The target is N-acetylmuramoyl-L-alanine amidase from Sarcina.

Target sequence: MYLKDGSLISIDVGILSKDITEYIINLKKQFLNKIVISIIGYFKEYGFNTRDCTPWNREFLSFGDCIFYKVKNINEISSNIHLSLEFNNSTYKGVKCFVGENCFKEEKIAKNIINSITNLGFLDLGVWYSDVYKIKNTIMPCIILRINYDILDIERDAKYLIPSLSKKIVESMIGL

Starting minibinder sequence: FSRVLSSLELVMIQTAKAAEGTDEEIAEKARGAMQAFMAEQLPALTDEQKEELFATSDDLMRQLRRNLARRR

Predicted starting complex, target first:
């Protein structure tokens, strides 16, 4: 078990995008919203509390403003662990995590996340070390999970993809 | 264009996994493979996209070298 019973998990998703079309931005946003809801549901089944820190309805002048706002809110929640979920439009399905240097608990959990998701046929893109603002400035263990997937396949696949990814993420984070 | 960037990343990861040698030898093989992939993509890209592609390549190489050093 990686998490103590009753731990508070905070989650955010990357809602800003350099993607060109509003259609793709909205597809990505809808997918991420649904997967977060599913993740919260699975955590609740195991007795954990989860907080969605994503500013779904707020607009930002820049990517930096959004990240600064998110980190402030995450720290105010003071969760026991934070998961940042990102989606990357790709021609293949893959899973990658970023953790801080010398963050051994985060690295262990991230490796378990990767292993669990690769059982769904995702390519193992590895656990990588990062010093981005979100990782350096959150006060609790932070893991960034990036899902590479073909956005054109999301509408077709979402019915099965959302529950399966959500279950793997939750089980791997709690140590099952 | 996001698909081009994600493909560049995969080229790096798969090349590095297959490569043998010192950390530097592995890094140079990955850099070479990425350069070849980027050269194939350049004719279809805008100047802004080219700048982002090169910046992404530099960032990926920095990440790879850091990860190789930690793997030991």
């Amino acid at each position: 078990m990686y998490l103590k019973d009753g731990s508070l998990i905070s989650i955010d998703v990357g809602i800003l995008s350099k993607d060109i079309t509003e259609y793709i931005i909205n597809l990505k946003k809808q997918f991420l919203n649904k997967i977060v809801i599913s993740i919260i549901g699975y955590f609740k089944e195991y007795g954990f509390n989860t907080r969605d820190c994503t500013p779904w309805n707020r607009e930002f002048l820049s990517f930096g403003d959004c990240i600064f706002y998110k980190v402030k809110n995450i720290n105010e929640i003071s969760s026991n662990i934070h998961l940042s979920l990102e989606f990357n439009n790709s021609t293949y399905k893959g899973v990658k995590c970023f953790v801080g240097e010398n963050c051994f608990k985060e690295e262990k959990i991230a490796k378990n996340i990767i292993n669990s998701i690769t059982n769904l046929g995702f390519l193992d893109l590895g656990v990588w070390y990062s010093d981005v603002y979100k990782i350096k400035n959150t006060i609790m263990p932070c893991i960034i999970l990036r899902i590479n997937y073909d956005i054109l396949d999301i509408e077709r696949d979402a019915k099965y993809l959302i529950p399966s990814l959500s279950k793997k993420i939750v089980e791997s984070m709690i140590g099952l | 264009f996001s698909r081009v960037l994600s493909s560049l990343e995969l080229v790096m990861i798969q090349t590095a996994k297959a490569a043998e040698g010192t950390d530097e030898e592995i890094a140079e093989k990955a850099r070479g493979a990425m350069q070849a992939f980027m050269a194939e993509q350049l004719p279809a890209l805008t100047d802004e996209q080219k700048e982002e592609l090169f910046a992404t390549s530099d960032d990926l190489m920095r990440q790879l070298r850091r990860n190789l050093a930690r793997r030991r």

All structures and binding effects described here are computed, not measured.

## Variant 1: S2E and Q63L

Does binding survive S2E and Q63L intact? Yes, and it is predicted to improve. On binder helix 1, Ser2 only grazes the target's Asn88 and Asn89. Glu2 forms a salt bridge with target Lys28, rests against Asn89 and hydrogen-bonds to its backbone, although it also approaches the like-charged target Asp19. On helix 3, Leu63 keeps Gln63's contact with target Trp128 and adds target Phe98, aromatic partners that suit a nonpolar side chain. Either substitution could account for the gain. Both enter the template, the best design so far, from which each new variant is made.

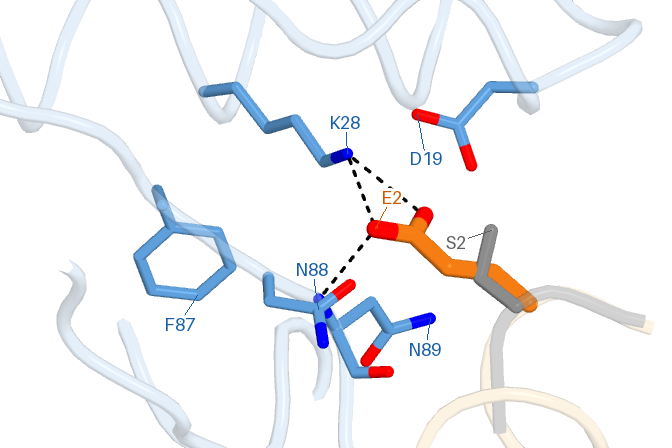
S2E is shown with target Asp19, Lys28, Asn88 and Asn89, with the old side chain gray, the new one orange and target residues blue. Each close-up shows one of several predicted models, with close polar atoms joined by dashes; only those that persist from model to model count as bonds in the text.

## Variant 2: R3H and N67M

Do R3H and N67M reduce the binder's hold on the target? Yes, the predicted hold is greatly reduced. In the template, Arg3 lies against target Asn89, Ser90 and Thr91 and pairs with Asp150. Binder Asn67 touches target Trp128 and Tyr129 and hydrogen-bonds to the latter's backbone, a bond methionine is poorly equipped to replace. The variant cannot be placed reliably on the target, so its contacts are unknown, and this result alone cannot separate the two substitutions.

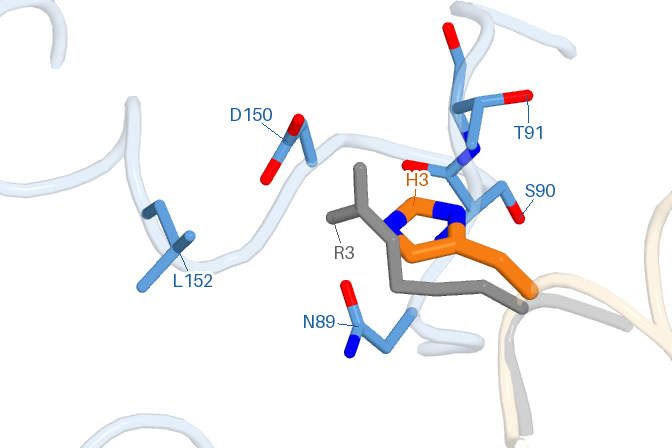
R3H is overlaid on the template's pose beside target Asn89, Ser90, Thr91 and Asp150.

## Variant 3: F1M

Can F1M be regarded as beneficial for engaging the target? Yes, the computed benefit is large. Neither Phe1 nor Met1, in the loop that starts the binder, touches the target consistently, and binder Ser6 even loses a hydrogen bond to the backbone of target Asn89. The contacts do not explain the gain. Met1 joins the template.

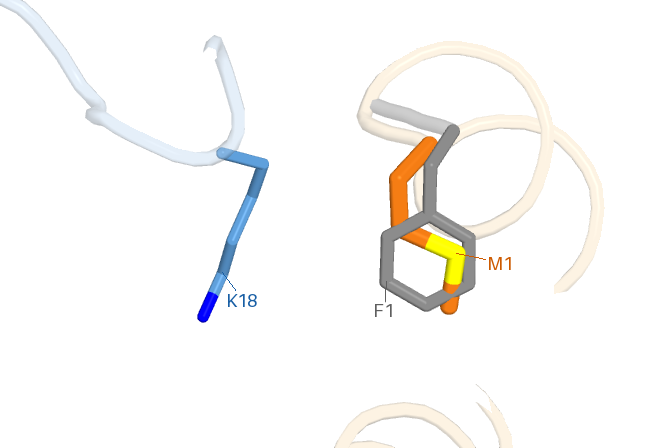
F1M is shown with target Lys18.

## Variant 4: E51A

Good or bad for binding: E51A? Neither, according to the prediction. Position 51 on binder helix 3 makes no lasting target contact as glutamate or alanine, which probably makes its charge dispensable. Binder Arg70 loses a hydrogen bond to target Asn102 at no evident cost. The template keeps Glu51.

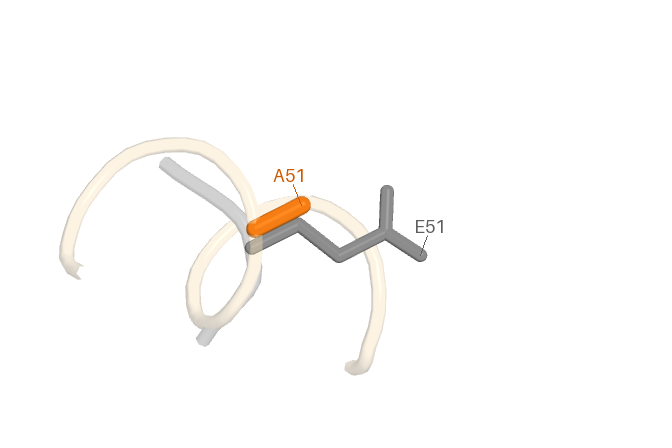
E51A is shown with no target residue near enough to draw.

## Variant 5: L64A

Would L64A tighten or loosen the grip on the target? It is expected to loosen it severely. Leu64 on binder helix 3 leans against target Trp128, whereas the alanine variant yields no trustworthy bound structure. A lone methyl group probably cannot cover the tryptophan ring as leucine does. Leu64 stays.

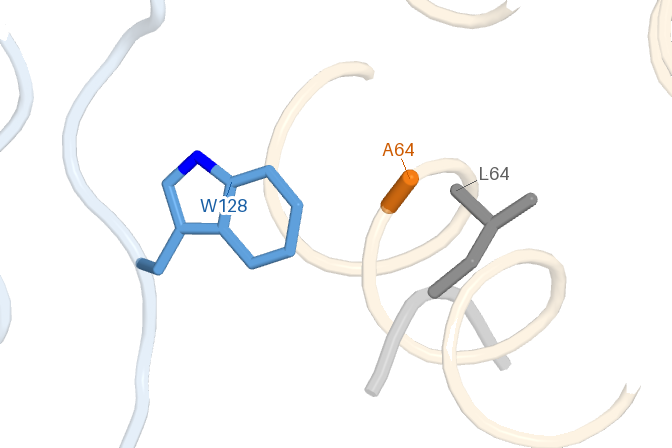
L64A is shown with target Trp128.

## Variant 6: R3T

Does R3T raise binding? It doesn't; predicted binding is about flat. On binder helix 1, Thr3 still sits against target Asn89, Ser90 and Thr91, but lacks Arg3's hydrogen bond to Asn89 and salt bridge with target Asp150. Binder Ser6 gains a hydrogen bond to the Asn89 backbone, while binder Glu2 parts from target Asn88. The Asp150 bridge thus seems optional, though Arg3 remains in the template.

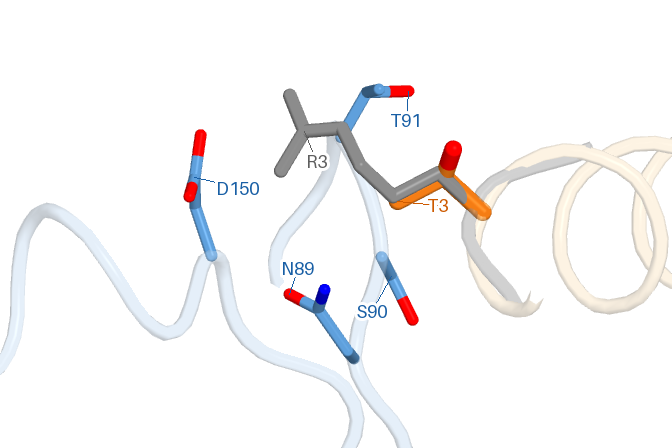
R3T is shown with target Asn89, Ser90, Thr91 and Asp150.

## Variant 7: K17G

Does binding survive K17G intact? Yes, it is modelled as essentially intact. Lys17 on binder helix 1 hydrogen-bonds to the backbone of target Asp124, while glycine makes no stable contact. The bond from binder Arg70 to target Asn102 also disappears. Both seem to contribute little, perhaps because water can replace them. The template is unchanged.

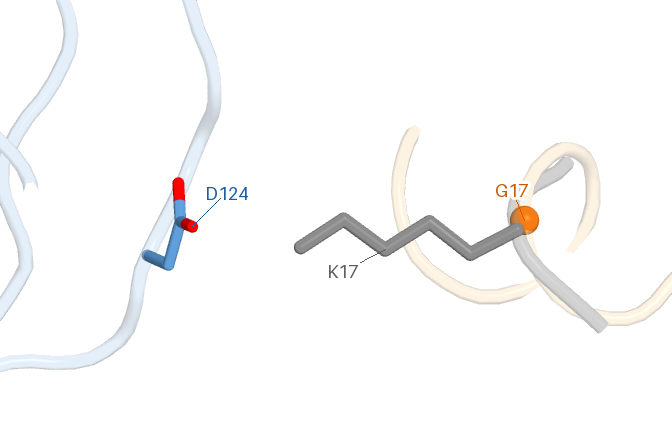
K17G is shown with target Asp124.

## Variant 8: E2L

Does E2L reduce how well the binder holds on? Yes, the computed hold falls sharply. On binder helix 1, Leu2 touches target Asp19 but gives up Glu2's salt bridge with target Lys28, its packing against Asn88 and Asn89, and its hydrogen bond to the Asn89 backbone. Binder Arg3 also lets go of Asn89. New hydrogen bonds from binder Glu9 to target Tyr92 and Asn148 apparently cannot compensate. This polar patch seems to suit glutamate, which is retained.

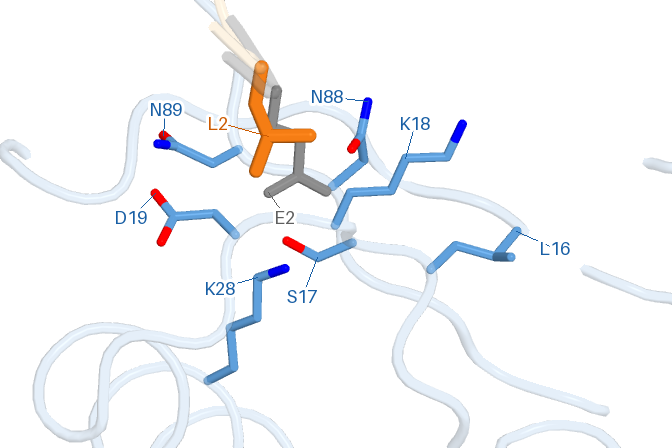
E2L is shown with target Asp19, Lys28, Asn88 and Asn89.

## Variant 9: I13F

Can I13F be considered beneficial for engaging the target? No, it is predicted to be detrimental. On binder helix 1, Phe13 meets target Leu125 and Trp128 just as Ile13 does. Elsewhere, however, binder Glu2 loses contact with target Asn88, binder Leu10 with target Leu123, and binder Lys17 with the backbone of target Asp124. A backbone hydrogen bond does form between binder Arg3 and target Asn89. The bulkier ring may shift how the helix sits, and Ile13 stays.

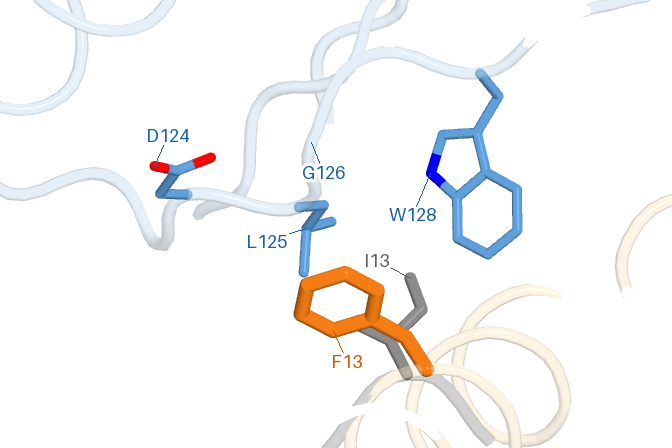
I13F is shown with target Asp124, Leu125, Gly126 and Trp128.

## Variant 10: I13F and N67A

Good or bad for binding: I13F with N67A? Very bad, in the prediction. No dependable complex emerges, so the new contacts are unknown. In the template, Ile13 meets target Leu125 and Trp128, while Asn67 on helix 3 meets target Trp128 and Tyr129. Since I13F alone does less harm, N67A appears to add damage, plausibly because alanine offers less surface and no side-chain hydrogen bond to the Tyr129 backbone. Neither substitution is kept.

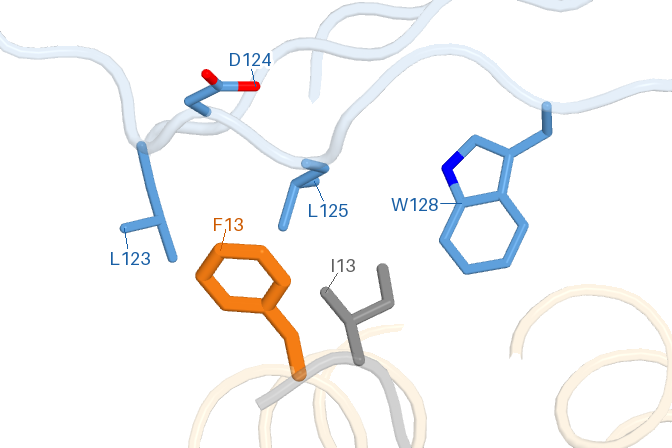
I13F is shown with target Leu123, Asp124, Leu125 and Trp128.

## Variant 11: E2F

Would E2F tighten or loosen the grip? It loosens the modelled grip. Binder Phe2 lies against target Asn89 and Ser90, but its ring cannot reproduce Glu2's bonds to target Lys28 and the Asn89 backbone. Binder Arg3 loses target Asn89 and Asp150, while binder Glu9 again gains hydrogen bonds to target Tyr92 and Asn148. As with leucine, nonpolar packing seems a poor trade for glutamate's polar bonds, so Glu2 remains.

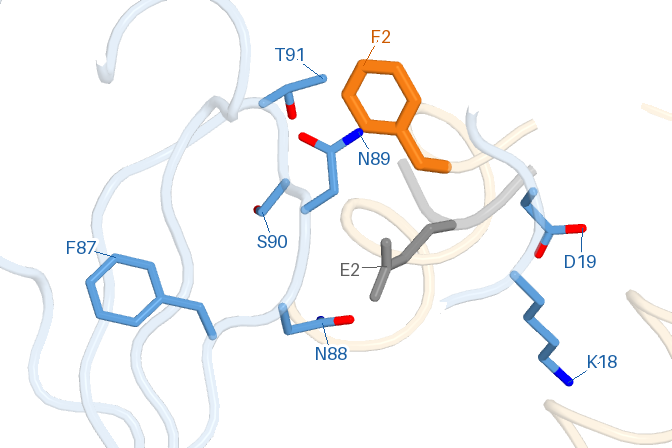
E2F is shown with target Asp19, Asn88, Asn89 and Ser90.

## Variant 12: R66M

Does R66M raise binding? It does, by the computation. Arg66 on binder helix 3 forms salt bridges with target Glu101 and Asp131. Met66 instead settles against target Tyr129, whose ring suits a flexible, sulfur-containing side chain, and binder Arg62 takes over the bridge to Asp131. Binder Arg3 gains a backbone hydrogen bond with target Asn89, while binder Glu2 leaves target Asn88. The gain may come from adding nonpolar packing while Asp131 stays paired. Met66 enters the template.

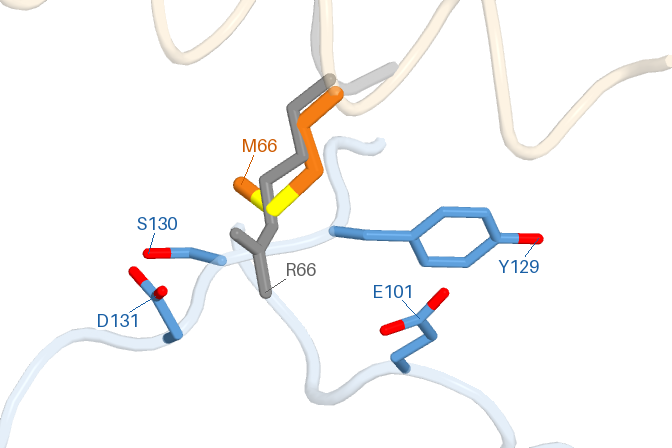
R66M is shown with target Glu101, Tyr129, Ser130 and Asp131.

## Variant 13: V4L

Does binding come through V4L intact? Yes, predicted binding is about the same. Although its neighbours on binder helix 1 reach the target, position 4 has no persistent contact as valine or leucine, so the extra carbon probably has nothing to engage. The template keeps Val4.

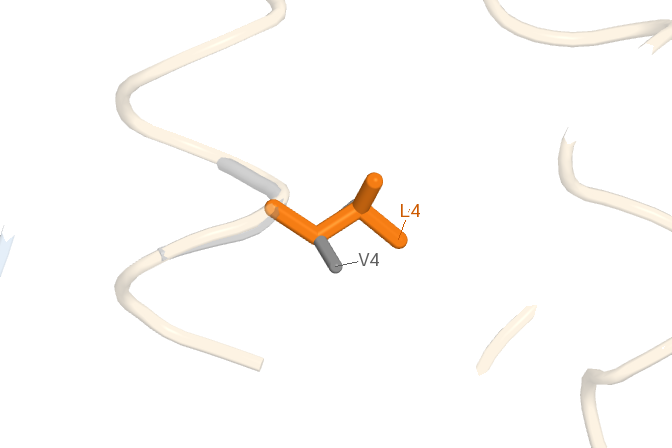
V4L is shown with no target residue near enough to draw.

## Variant 14: V4L and E40K

Do V4L and E40K together reduce the binder's hold? No, the computed hold is essentially unaffected. Neither position 4 on binder helix 1 nor position 40 on helix 2 steadily touches the target, before or after. That likely explains why even a charge reversal is tolerated. Neither substitution is carried forward.

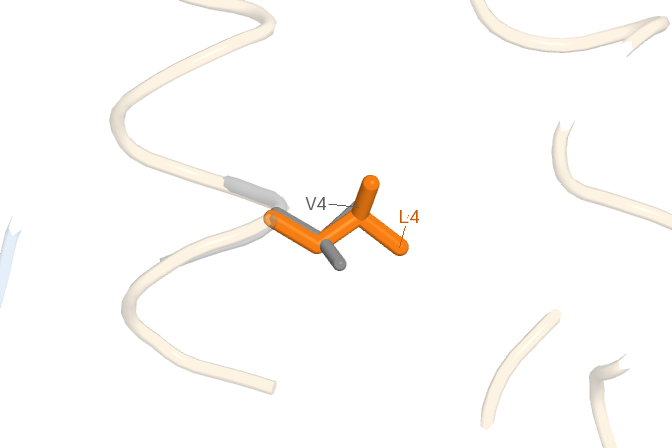
V4L is shown without target residues, as none lies close enough.

## Variant 15: E51A with Met66 present

Can E51A be regarded as beneficial now that the template carries Met66? No, it is predicted to be inconsequential. Position 51 on binder helix 3 still has no regular partner on the target with either side chain, and the template stays as it is.

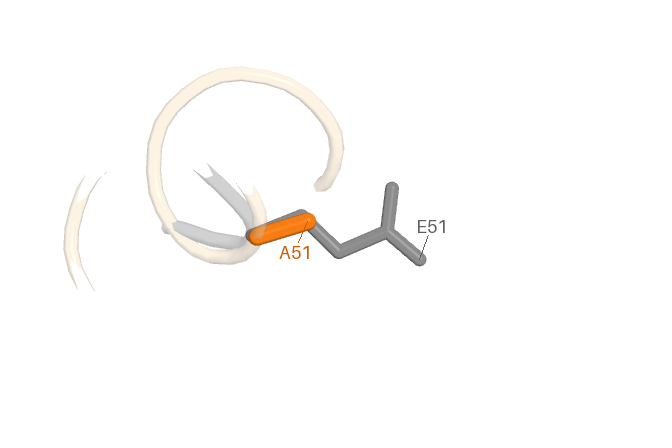
E51A is shown without target residues, as none lies close enough.

## Variant 16: G32A

Good or bad for binding: G32A? Neither, as modelled. Alanine generally favors a helix more than glycine does, but neither residue engages the target from this site on binder helix 2, and any added stability does not show in the outcome. Gly32 is retained.

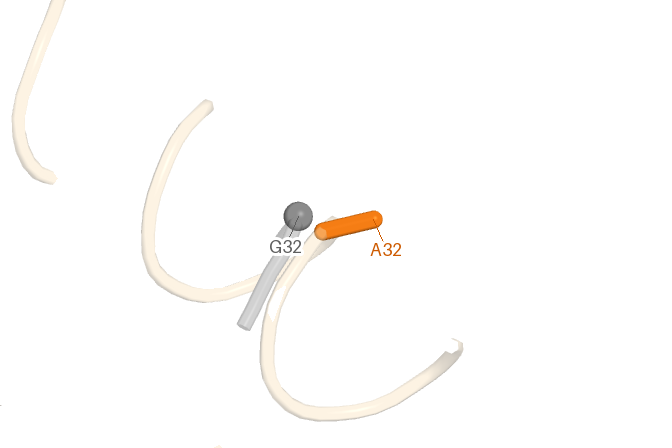
G32A is shown with no target residue near enough to draw.

## Variant 17: N67V

Would N67V tighten or loosen the grip on the target? It is predicted to loosen it drastically. Asn67 on binder helix 3 fits against target Trp128 and Tyr129 and hydrogen-bonds to the Tyr129 backbone. With valine, the binder's placement becomes too uncertain to assign contacts. Valine's branched, nonpolar side chain cannot make that bond, a plausible cause that also fits the paired variants containing Met67 and Ala67. Asn67 stays.

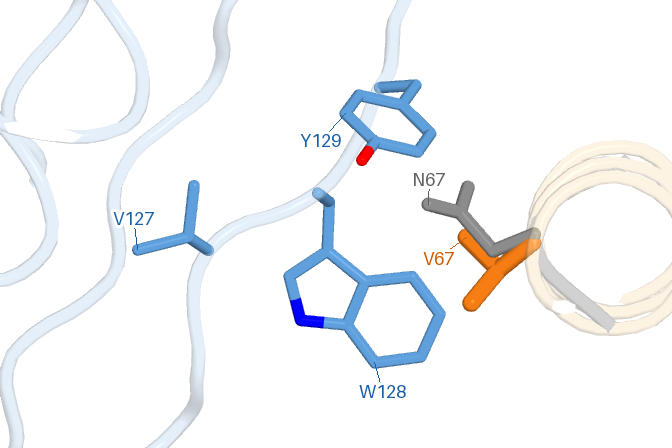
N67V is overlaid on the template's pose beside target Val127, Trp128 and Tyr129.

## What this target wants from a binder

The best design overall is variant 12, which carries F1M, S2E, Q63L and R66M and is predicted to bind far better than the starting design.

Final sequence: MERVLSSLELVMIQTAKAAEGTDEEIAEKARGAMQAFMAEQLPALTDEQKEELFATSDDLMRLLRMNLARRR

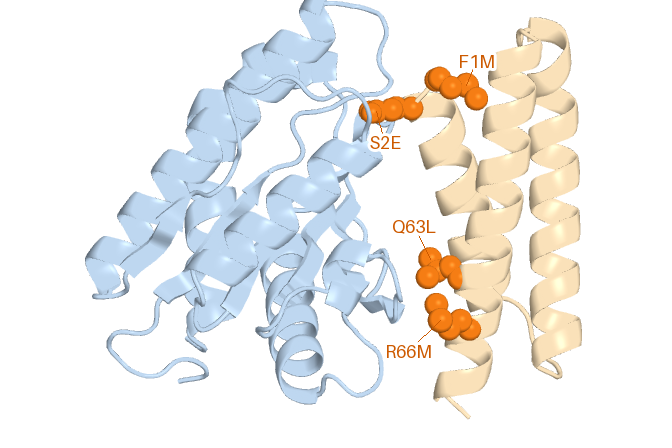
The final complex is shown with the target pale blue, the binder pale orange and the side chains that differ from the start as orange spheres.

The predictions favor nonpolar side chains around the target's Trp128 and Tyr129. Binder Met12, Ile13, Leu63 and Leu64 gather on Trp128, Leu63 also reaches target Phe98, and binder Met66 lies against Tyr129. Size appears to matter, since shrinking Leu64 to alanine is very costly and enlarging Ile13 to phenylalanine also hurts. Within this cluster, binder position 67 favors asparagine, probably for its hydrogen bond to the target backbone. Every variant that replaces it fares far worse.

At the polar patch around target Lys28 and Asn89, the predictions favor glutamate at binder position 2, despite the nearby target Asp19. They also prefer methionine to phenylalanine at position 1, for reasons the contacts leave open. Salt bridges are not equally valuable: binder position 3 accepts threonine in place of arginine, and position 66 does better with methionine. The substitutions tried at binder positions 4, 17, 32, 40 and 51 make little difference.

For predicted binding, the changes to avoid in the binder are a nonpolar residue at position 2, a bulky ring at 13, a small side chain at 64 and the loss of Asn67.